Q: What are we looking at, and how does the starting design sit? The target is a glutathione S-transferase domain protein from Actinomycetes, possibly just one domain of it, and the binder is a nanobody.
Target sequence: MIFHLAFVADWDAAQAPGEYTVSTRGASLADVGFIHCSTAEQWRGVRERFYADVLAADLVLLSIDPTGLDVRHEPPAPGAEELFPHLYGPLPVSAVTGTAPVE
Starting binder sequence: QVQLQESGGGLVQPGGSLRLSCIASGRISYSYIIGWFRQVPGKERTFVSGILWAVGETYYVNSVKGRFTISRDRAKNTVYLQMNSLKPEDTAVYYCAASIYGSPKAYWGQGTQVTVSS

Computed backbone of the complex, before any changes:
């Protein structure tokens, strides 16, 4: 199970096409080449470091079943040692097994 | 787009100190990570130190911990690298780099030479 912090508006927009294509805030799958995801242990730290200025009501936590998806564990930036799951390709809405409020 | 301009390199004796500066121009967003890499001729650039622009959390390669200190001044759009107790193996071209968290894309400065020799 891997996780992704999504803006509510981006998750809502993904429903009709059936695919979610945002990587991190301000960057698309097309811009980056993958969707940046987190383990259960990582996502709160991502929120605290990179989303602290975003209202909790504007975010939703996606739970993702990685079975059949191209997920690679890689550094999030040059020189970083901690590995994060990166999804190479669009996230099918059907792969999202749950959503949770962020608090 | 971010443009980066380094300064502060030079020649020092072993045990000496230098302070590098990196002035960023352009828009720096909450998600930026800014830091320093160094390159010895014939080798690839290697990570030295980084700072999370918004929250100020710092990172260092093990070989420089306790000797180098990274800091930033958000009002001046500037990142500093204070290098103390310099050794001949610290000799390299030092590059400022800026990237958005979760992206492989980075913006690079022109580099500044640091030479540590007696």
């Amino acid at each position: 199970m891997i996780f992704h912090l999504a803006f509510v508006a981006d998750w809502d927009a993904a429903q009709a096409p059936g695919e979610y294509t945002v990587s991190t805030r301000g960057a698309s799958l097309a811009d980056v080449g993958f969707i940046h995801c987190s383990t259960a242990e990582q996502w709160r730290g991502v929120r605290e470091r990179f989303y602290a200025d975003v209202l909790a009501a504007d975010l939703v936590l996606l739970s993702i079943d990685p079975t059949g998806l191209d997920v690679r564990h890689e550094p999030p930036a040059p020189g970083a040692e901690e590995l994060f799951p990166h999804l190479y390709g669009p996230l099918p809405v059907s792969a999202v097994t749950g959503t949770a409020p962020v608090e | 787009q971010v443009q980066l301009q380094e300064s502060g390199g030079g020649l020092v004796q072993p045990g000496g100190s230098l302070r590098l500066s990196c002035i960023a121009s352009g828009r720096i967003s909450y998600s930026y990570i800014i830091g320093w890499f160094r390159q010895v001729p014939g080798k690839e650039r290697t990570f030295v130190s980084g700072i999370l622009w918004a929250v100020g959390e710092t990172y260092y390669v093990n070989s420089v911990k306790g000797r180098f200190t990274i800091s930033r001044d958000r009002a001046k759009n500037t990142v500093y690298l204070q290098m103390n107790s310099l050794k001949p193996e610290d000799t390299a071209v030092y590059y400022c780099a800026a990237s958005i968290y979760g992206s492989p894309k980075a913006y690079w400065g022109q580099g500044t030479q640091v030479t540590v020799s007696s």

A: The nanobody is modelled with all three of its CDR loops against the target, and its residues are numbered straight along the chain. In CDR3, binder Tyr101 lies among target His36, Val46, Phe50 and Pro76, binder Gly102 pairs backbone to backbone with target Pro76, and binder Pro104 rests against target Phe34. In CDR2, binder Leu52 covers target Arg49 and Phe50, while binder Glu57 forms a salt bridge with target Arg49. In CDR1, binder Tyr30 and Ile33 both meet target Phe50, and Tyr30 also meets target Asp53. Framework residue Phe37 touches target Pro78.

Q: How firm is any of this?

A: The structures are models, and every gain, loss or lack of change described here is a computed estimate, not a measurement. Each step edits the best design so far, the parent, and an edit is kept only if the prediction improves.

Q: Does isoleucine 33 to leucine, in CDR1, make this a better binder?

A: No, a worse one is predicted, so Ile33 stays. In the parent, binder Ile33 sits against target Phe50; the model cannot place Leu33 reliably. The two side chains are equally greasy and similar in size, so the difference may lie in shape.

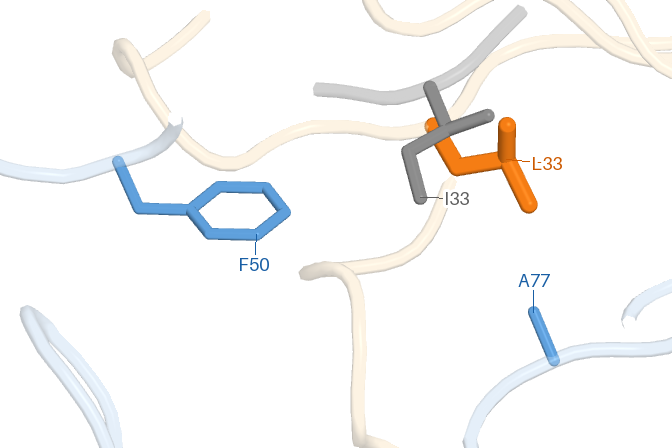
Isoleucine 33 to leucine on the binder, with the old side chain in gray, the new one in orange and target Phe50 and Ala77 in blue. Dashes in these pictures mark polar contacts in a single prediction; the discussion ignores those that don't recur across predictions.

Q: How is the favourability of binding affected by two CDR3 edits made together, serine 99 to leucine and tyrosine 101 to phenylalanine?

A: It is predicted to go up, and both edits enter the parent. Binder Ser99 only grazed target Ala77 and Pro78, whereas Leu99 rests firmly on Pro78. Phe101 keeps all of Tyr101's target neighbours and adds Phe84, although binder Phe37 loses its contact with target Pro78. Extra nonpolar surface probably helps, but the step cannot say which edit matters more.

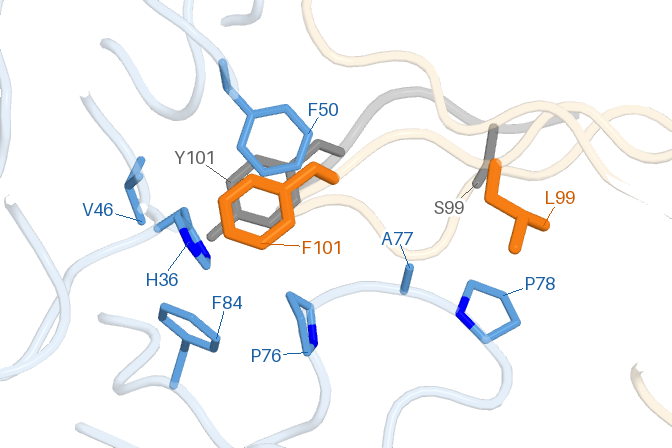
Serine 99 to leucine and tyrosine 101 to phenylalanine on the binder, near target His36, Val46, Phe50, Pro76, Ala77, Pro78 and Phe84.

Q: Does the variant with proline 104 changed to glycine, also in CDR3, lose or gain affinity relative to the parent?

A: It loses affinity, by a large margin in the prediction, and Pro104 is retained. Binder Pro104 leans on target Phe34. Gly104 instead makes a backbone-to-backbone hydrogen bond with target Pro76, and neighbouring binder Lys105 gains contact with target Val32. Those gains apparently don't make up for the missing nonpolar side chain.

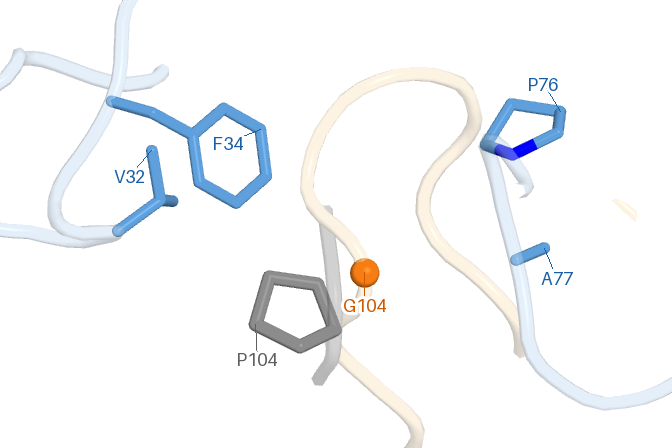
Proline 104 to glycine on the binder, near target Val32, Phe34, Pro76 and Ala77.

Q: Suppose glutamate 57 to valine were introduced in CDR2. What would happen to binding?

A: It would probably weaken greatly, so the parent keeps Glu57. That residue holds a salt bridge with target Arg49, and Val57 has no dependable position in the model. An uncharged side chain cannot replace the attraction between opposite charges, which is the likely reason.

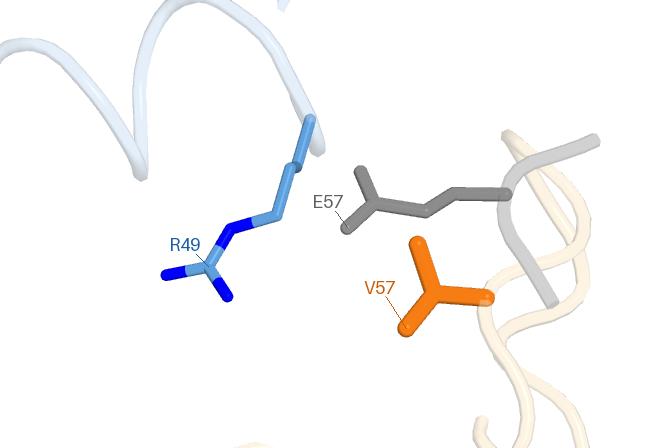
Glutamate 57 to valine on the binder, near target Arg49.

Q: Should I expect serine 31 to asparagine, in CDR1, to boost binding?

A: Yes, a boost is predicted, and Asn31 joins the parent. Binder Ser31 made only slight contact with target Arg25 and Phe50. Asn31 lies against both, hydrogen-bonds to target Thr24, and uses its side chain to hydrogen-bond to the backbone of target Arg25. Elsewhere, binder Phe37 regains target Pro78, and the backbone of binder Phe101 bonds to target Thr24. A larger polar side chain seems to suit this polar patch.

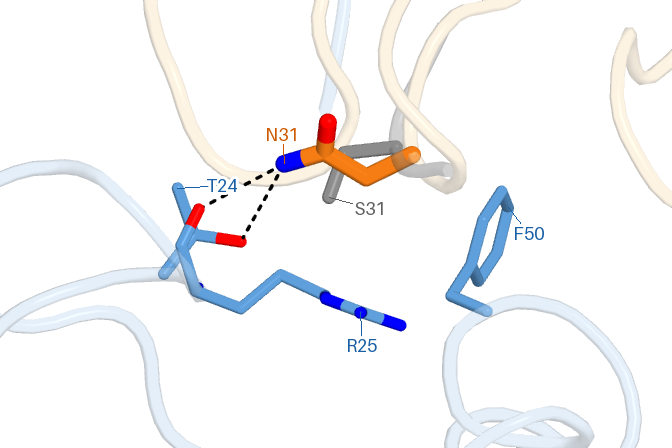
Serine 31 to asparagine on the binder, near target Thr24, Arg25 and Phe50.

Q: Claim: with Asn31 now in the parent, proline 104 to glycine gives a better binder. Agree or disagree?

A: Disagree; it is predicted to bind worse, though the drop is not as large as when this edit was first tried. Pro104 stays. Its contact with target Phe34 shrinks to a light touch on Phe34 and Pro76. Binder Lys105 again gains target Val32, but the backbone bond from binder Phe101 to target Thr24 disappears. Losing proline's nonpolar surface remains a reasonable explanation.

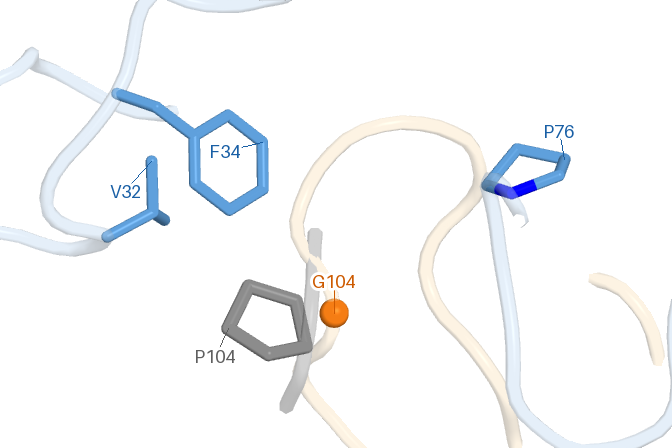
Proline 104 to glycine on the Asn31 parent, near target Val32, Phe34 and Pro76.

Q: Does the CDR3 pair of serine 103 to glutamine and lysine 105 to arginine make this a better binder?

A: No, it is predicted to be about the same, and neither edit is adopted. Gln103 keeps Ser103's contact with target Val32 and adds a hydrogen bond to target Thr24. Arg105, like Lys105, makes only marginal contact with target Asp31. Meanwhile binder Asn31 loses its bond to the backbone of target Arg25 and its contact with Phe50, and binder Phe37 leaves target Pro78. Gains and losses may roughly cancel.

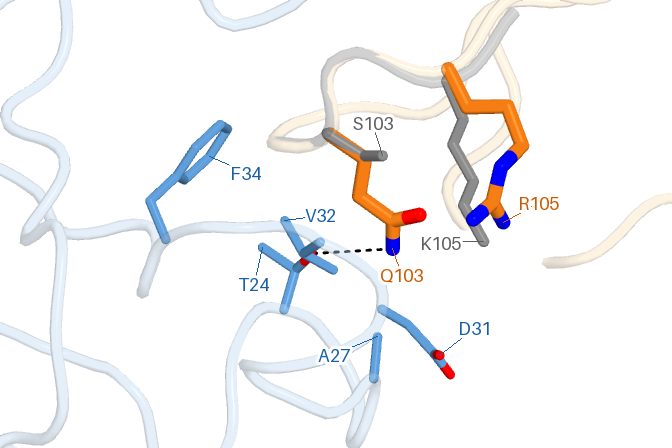
Serine 103 to glutamine and lysine 105 to arginine on the binder, near target Thr24, Ala27, Asp31, Val32 and Phe34.

Q: How is the favourability of binding affected by asparagine 31 to arginine?

A: It is predicted to go down sharply, so Asn31 remains. Arg31 still touches target Thr24 and Arg25, but both of Asn31's hydrogen bonds are gone, as is its contact with target Phe50. Binder Phe37, Phe101 and Ser103 each lose a target contact too. Placing one positive charge beside another, target Arg25, is a likely problem.

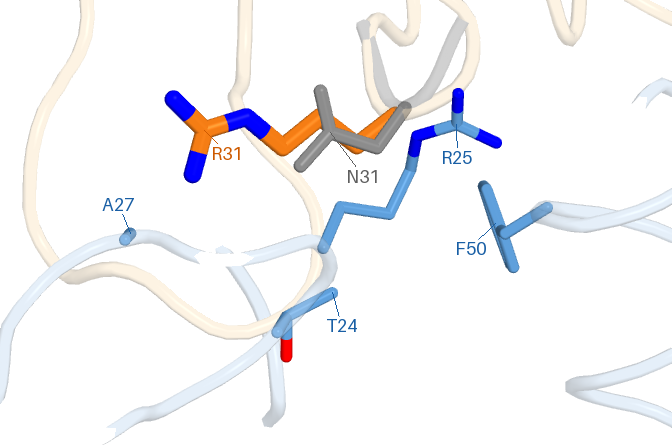
Asparagine 31 to arginine on the binder, near target Thr24, Arg25, Ala27 and Phe50.

Q: Does the variant with glycine 102 changed to serine, in the middle of CDR3, lose or gain affinity relative to the parent?

A: It is predicted to lose a great deal, and Gly102 is kept. Binder Gly102 pairs through its backbone with the backbone of target Pro76, while the model is unsure where Ser102 goes. Even a small added side chain may be too much at this spot.

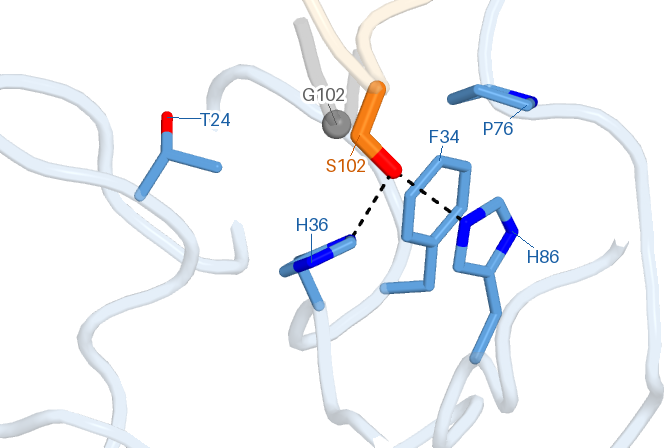
Glycine 102 to serine on the binder, near target Thr24, Phe34, His36, Pro76 and His86.

Q: Suppose leucine 52 to tyrosine were introduced in CDR2. What would happen to binding?

A: It would probably weaken greatly, leaving Leu52 in the parent. Tyr52 covers the same target residues as Leu52, Arg49 and Phe50, so its own contacts don't explain the drop. The model does lose two hydrogen bonds elsewhere: binder Asn31 to the backbone of target Arg25, and the backbone of binder Phe101 to target Thr24. The bulkier ring may disturb its surroundings.

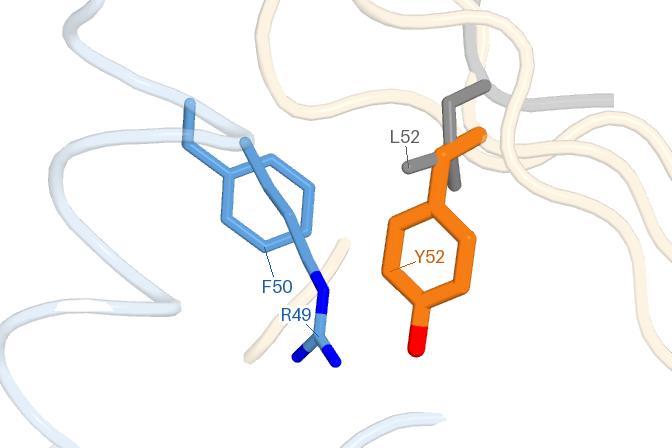
Leucine 52 to tyrosine on the binder, near target Arg49 and Phe50.

Q: Should I expect asparagine 31 to serine, combined with isoleucine 100 to alanine in CDR3, to boost binding?

A: No, expect a steep decline by the prediction; both edits are dropped. The parent's Asn31 has its hydrogen bonds to target Thr24 and the Arg25 backbone, while binder Ile100 only skims target Thr24, Pro76 and Ala77. Neither replacement is placed with confidence. Both new side chains are smaller, which may leave less to hold on with, but their shares cannot be separated.

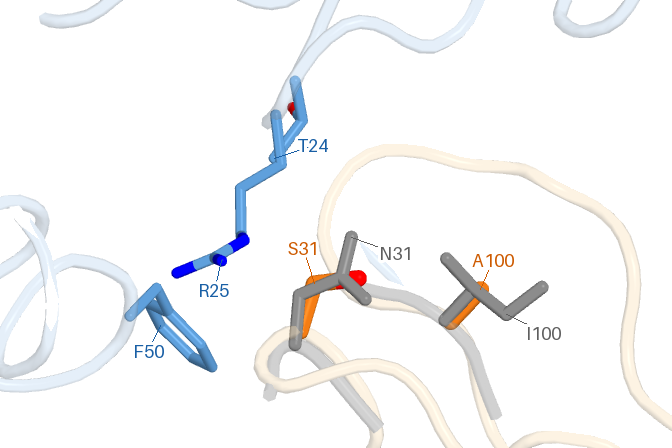
Asparagine 31 to serine and isoleucine 100 to alanine on the binder, near target Thr24, Arg25 and Phe50.

Q: Claim: glycine 102 to histidine gives a better binder than the parent. Agree or disagree?

A: Disagree; much worse binding is predicted, and Gly102 stays. Its backbone pairing with target Pro76 is not reliably seen once His102 is there, and the histidine itself has no settled position. As with serine, added side-chain bulk is the likely trouble.

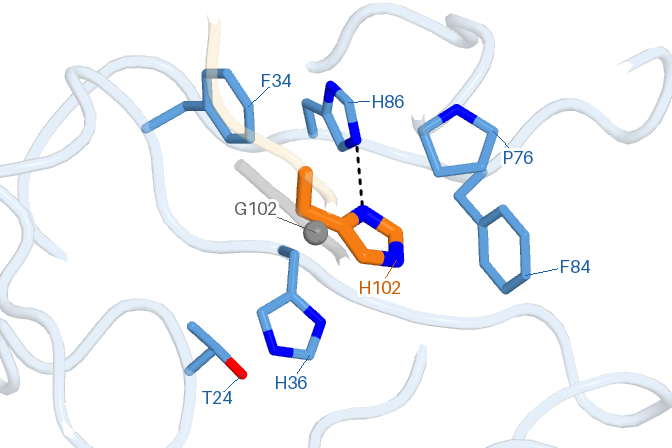
Glycine 102 to histidine on the binder, near target Thr24, Phe34, His36, Pro76, Phe84 and His86.

Q: Does pairing glutamate 57 to tryptophan with alanine 106 to tryptophan, at the end of CDR3, make this a better binder?

A: No, a far worse one is predicted, and neither edit is kept. Glu57 gives up its salt bridge with target Arg49, and Ala106 had only a faint contact with target Pro78. Neither tryptophan is placed reliably. Loss of the negative charge probably contributes, since valine at 57 alone was also far worse; what Trp106 adds is unknown.

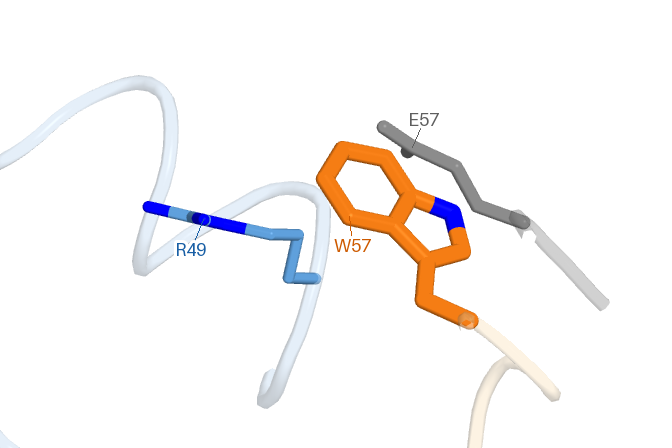
Glutamate 57 to tryptophan on the binder, near target Arg49; alanine 106 to tryptophan is part of the same variant.

Q: How is the favourability of binding affected by tyrosine 30 to phenylalanine in CDR1?

A: It is predicted to be essentially unaffected, so the parent keeps Tyr30. Both side chains rest against target Asp53. The edit removes only a hydroxyl group, which therefore seems to contribute little here.

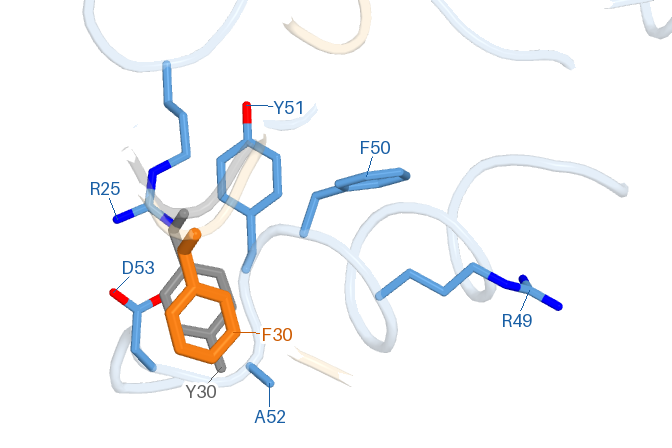
Tyrosine 30 to phenylalanine on the binder, near target Arg25, Arg49, Phe50, Tyr51, Ala52 and Asp53.

Q: Does the variant with tyrosine 59 changed to asparagine, in CDR2, lose or gain affinity relative to the parent?

A: It is predicted to gain affinity, and Asn59 enters the parent. The contacts do not explain why. Binder Tyr59 only brushed target Arg49, and Asn59 has no lasting target contact at all. The model even loses binder Asn31's bond to the Arg25 backbone and binder Ser103's contact with target Val32.

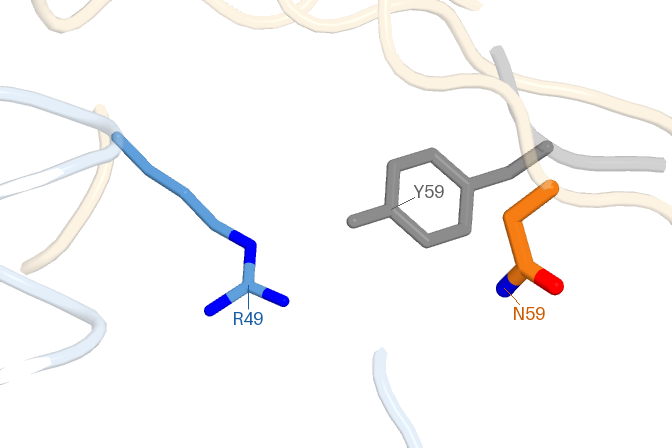
Tyrosine 59 to asparagine on the binder, near target Arg49.

Q: Suppose proline 104 to glycine were introduced into this newer parent, with Asn59 in place. What would happen to binding?

A: It would probably weaken, and Pro104 is kept. Here Pro104 touches target Val32 as well as Phe34, while Gly104 has only slight contact with Phe34, Pro76 and Pro78. Binder Asn31 recovers its bond to the Arg25 backbone and binder Ser103 recovers Val32, yet the prediction still falls. The lost nonpolar side chain again fits.

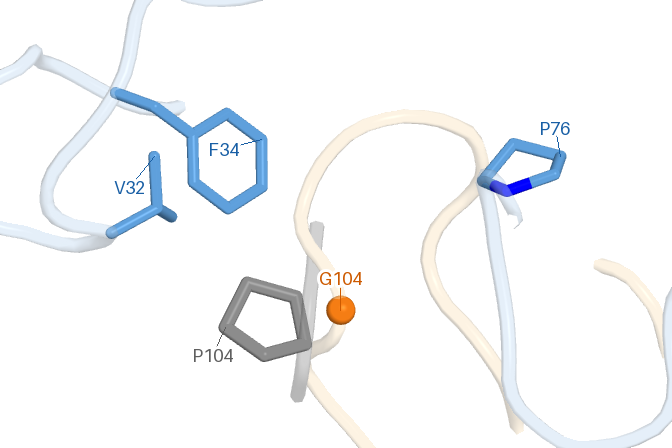
Proline 104 to glycine on the Asn59 parent, near target Val32, Phe34 and Pro76.

Q: Should I expect leucine 52 to phenylalanine, together with serine 103 to glycine, to boost binding?

A: No, expect a large decline by the prediction; the parent is unchanged. Leu52 covers target Arg49 and Phe50, and Ser103 lightly touches Val32, Phe34, Pro76 and Ala77. Neither new residue has a trustworthy position. An aromatic ring at 52 may again be a poor fit, as tyrosine was, but Gly103 could share the blame.

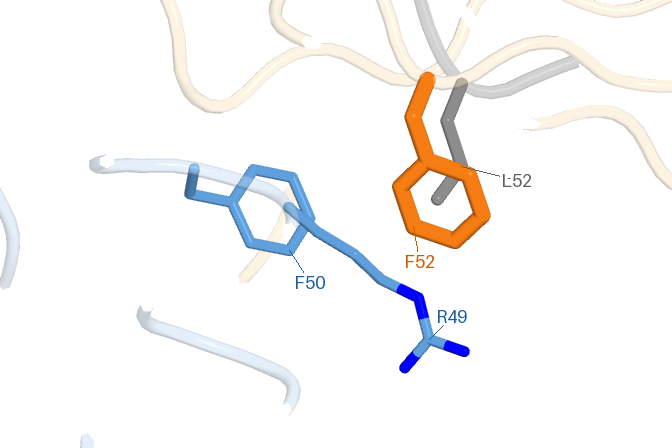
Leucine 52 to phenylalanine on the binder, near target Arg49 and Phe50; serine 103 to glycine is part of the same variant.

Q: Claim: phenylalanine 101 to proline gives a better binder than the parent. Agree or disagree?

A: Disagree; far worse binding is predicted, and Phe101 stays. It sits among target His36, Val46, Phe50, Pro76 and Phe84, and its backbone hydrogen-bonds to target Thr24. Pro101 cannot be placed with confidence. A smaller, non-aromatic side chain probably fills this greasy site poorly.

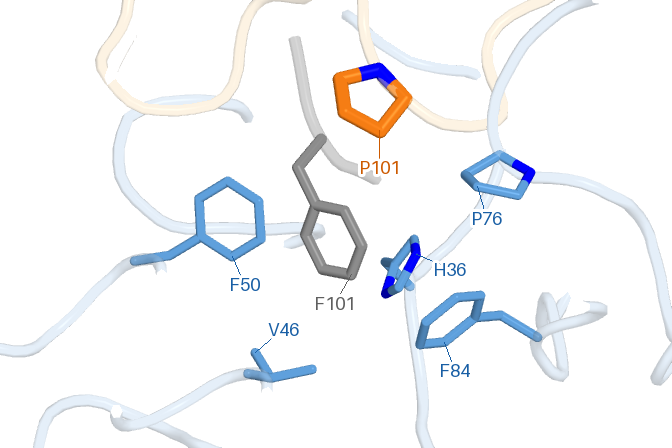
Phenylalanine 101 to proline on the binder, near target His36, Val46, Phe50, Pro76 and Phe84.

Q: Which design comes out best?

A: The parent carrying Asn31, Asn59, Leu99 and Phe101. It is predicted to bind far better than the starting design, with moderate confidence in its modelled interface.
Final binder sequence: QVQLQESGGGLVQPGGSLRLSCIASGRISYNYIIGWFRQVPGKERTFVSGILWAVGETNYVNSVKGRFTISRDRAKNTVYLQMNSLKPEDTAVYYCAALIFGSPKAYWGQGTQVTVSS

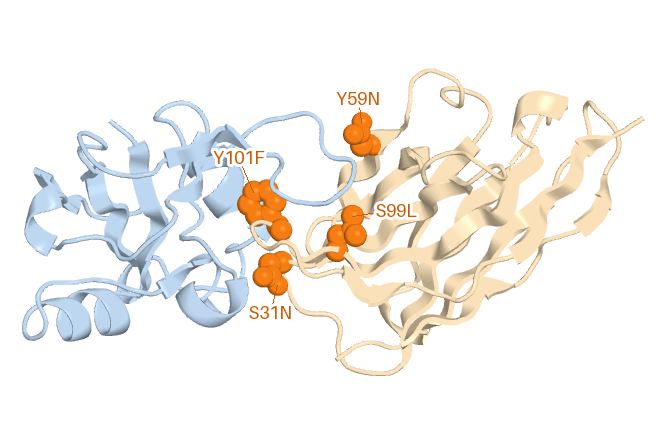
The whole final complex, with the target in pale blue, the binder in pale orange and the side chains that differ from the start as orange spheres.

Q: So what does this target want from a binder?

A: The predictions favor a nonpolar CDR3 centred on an aromatic residue at 101, set among target His36, Val46, Phe50, Pro76 and Phe84. Phenylalanine there and leucine at 99 arrived together, so their separate worth is open, but proline at 101 looks poor. Position 102 should stay glycine, as both serine and histidine fare far worse. Position 104 favors proline, since glycine loses on all three parents.

In CDR2, keep a negative charge at 57 for target Arg49, and leucine at 52 over Arg49 and Phe50. Tyrosine at 52 is predicted to be far worse, and phenylalanine may be too, though it was tested only in a pair. Asparagine at 59 is favored over tyrosine for reasons the contacts don't show.

In CDR1, asparagine suits 31, beside target Thr24 and Arg25; avoid a positive charge there. Isoleucine is preferred over leucine at 33, while 30 accepts tyrosine or phenylalanine about equally.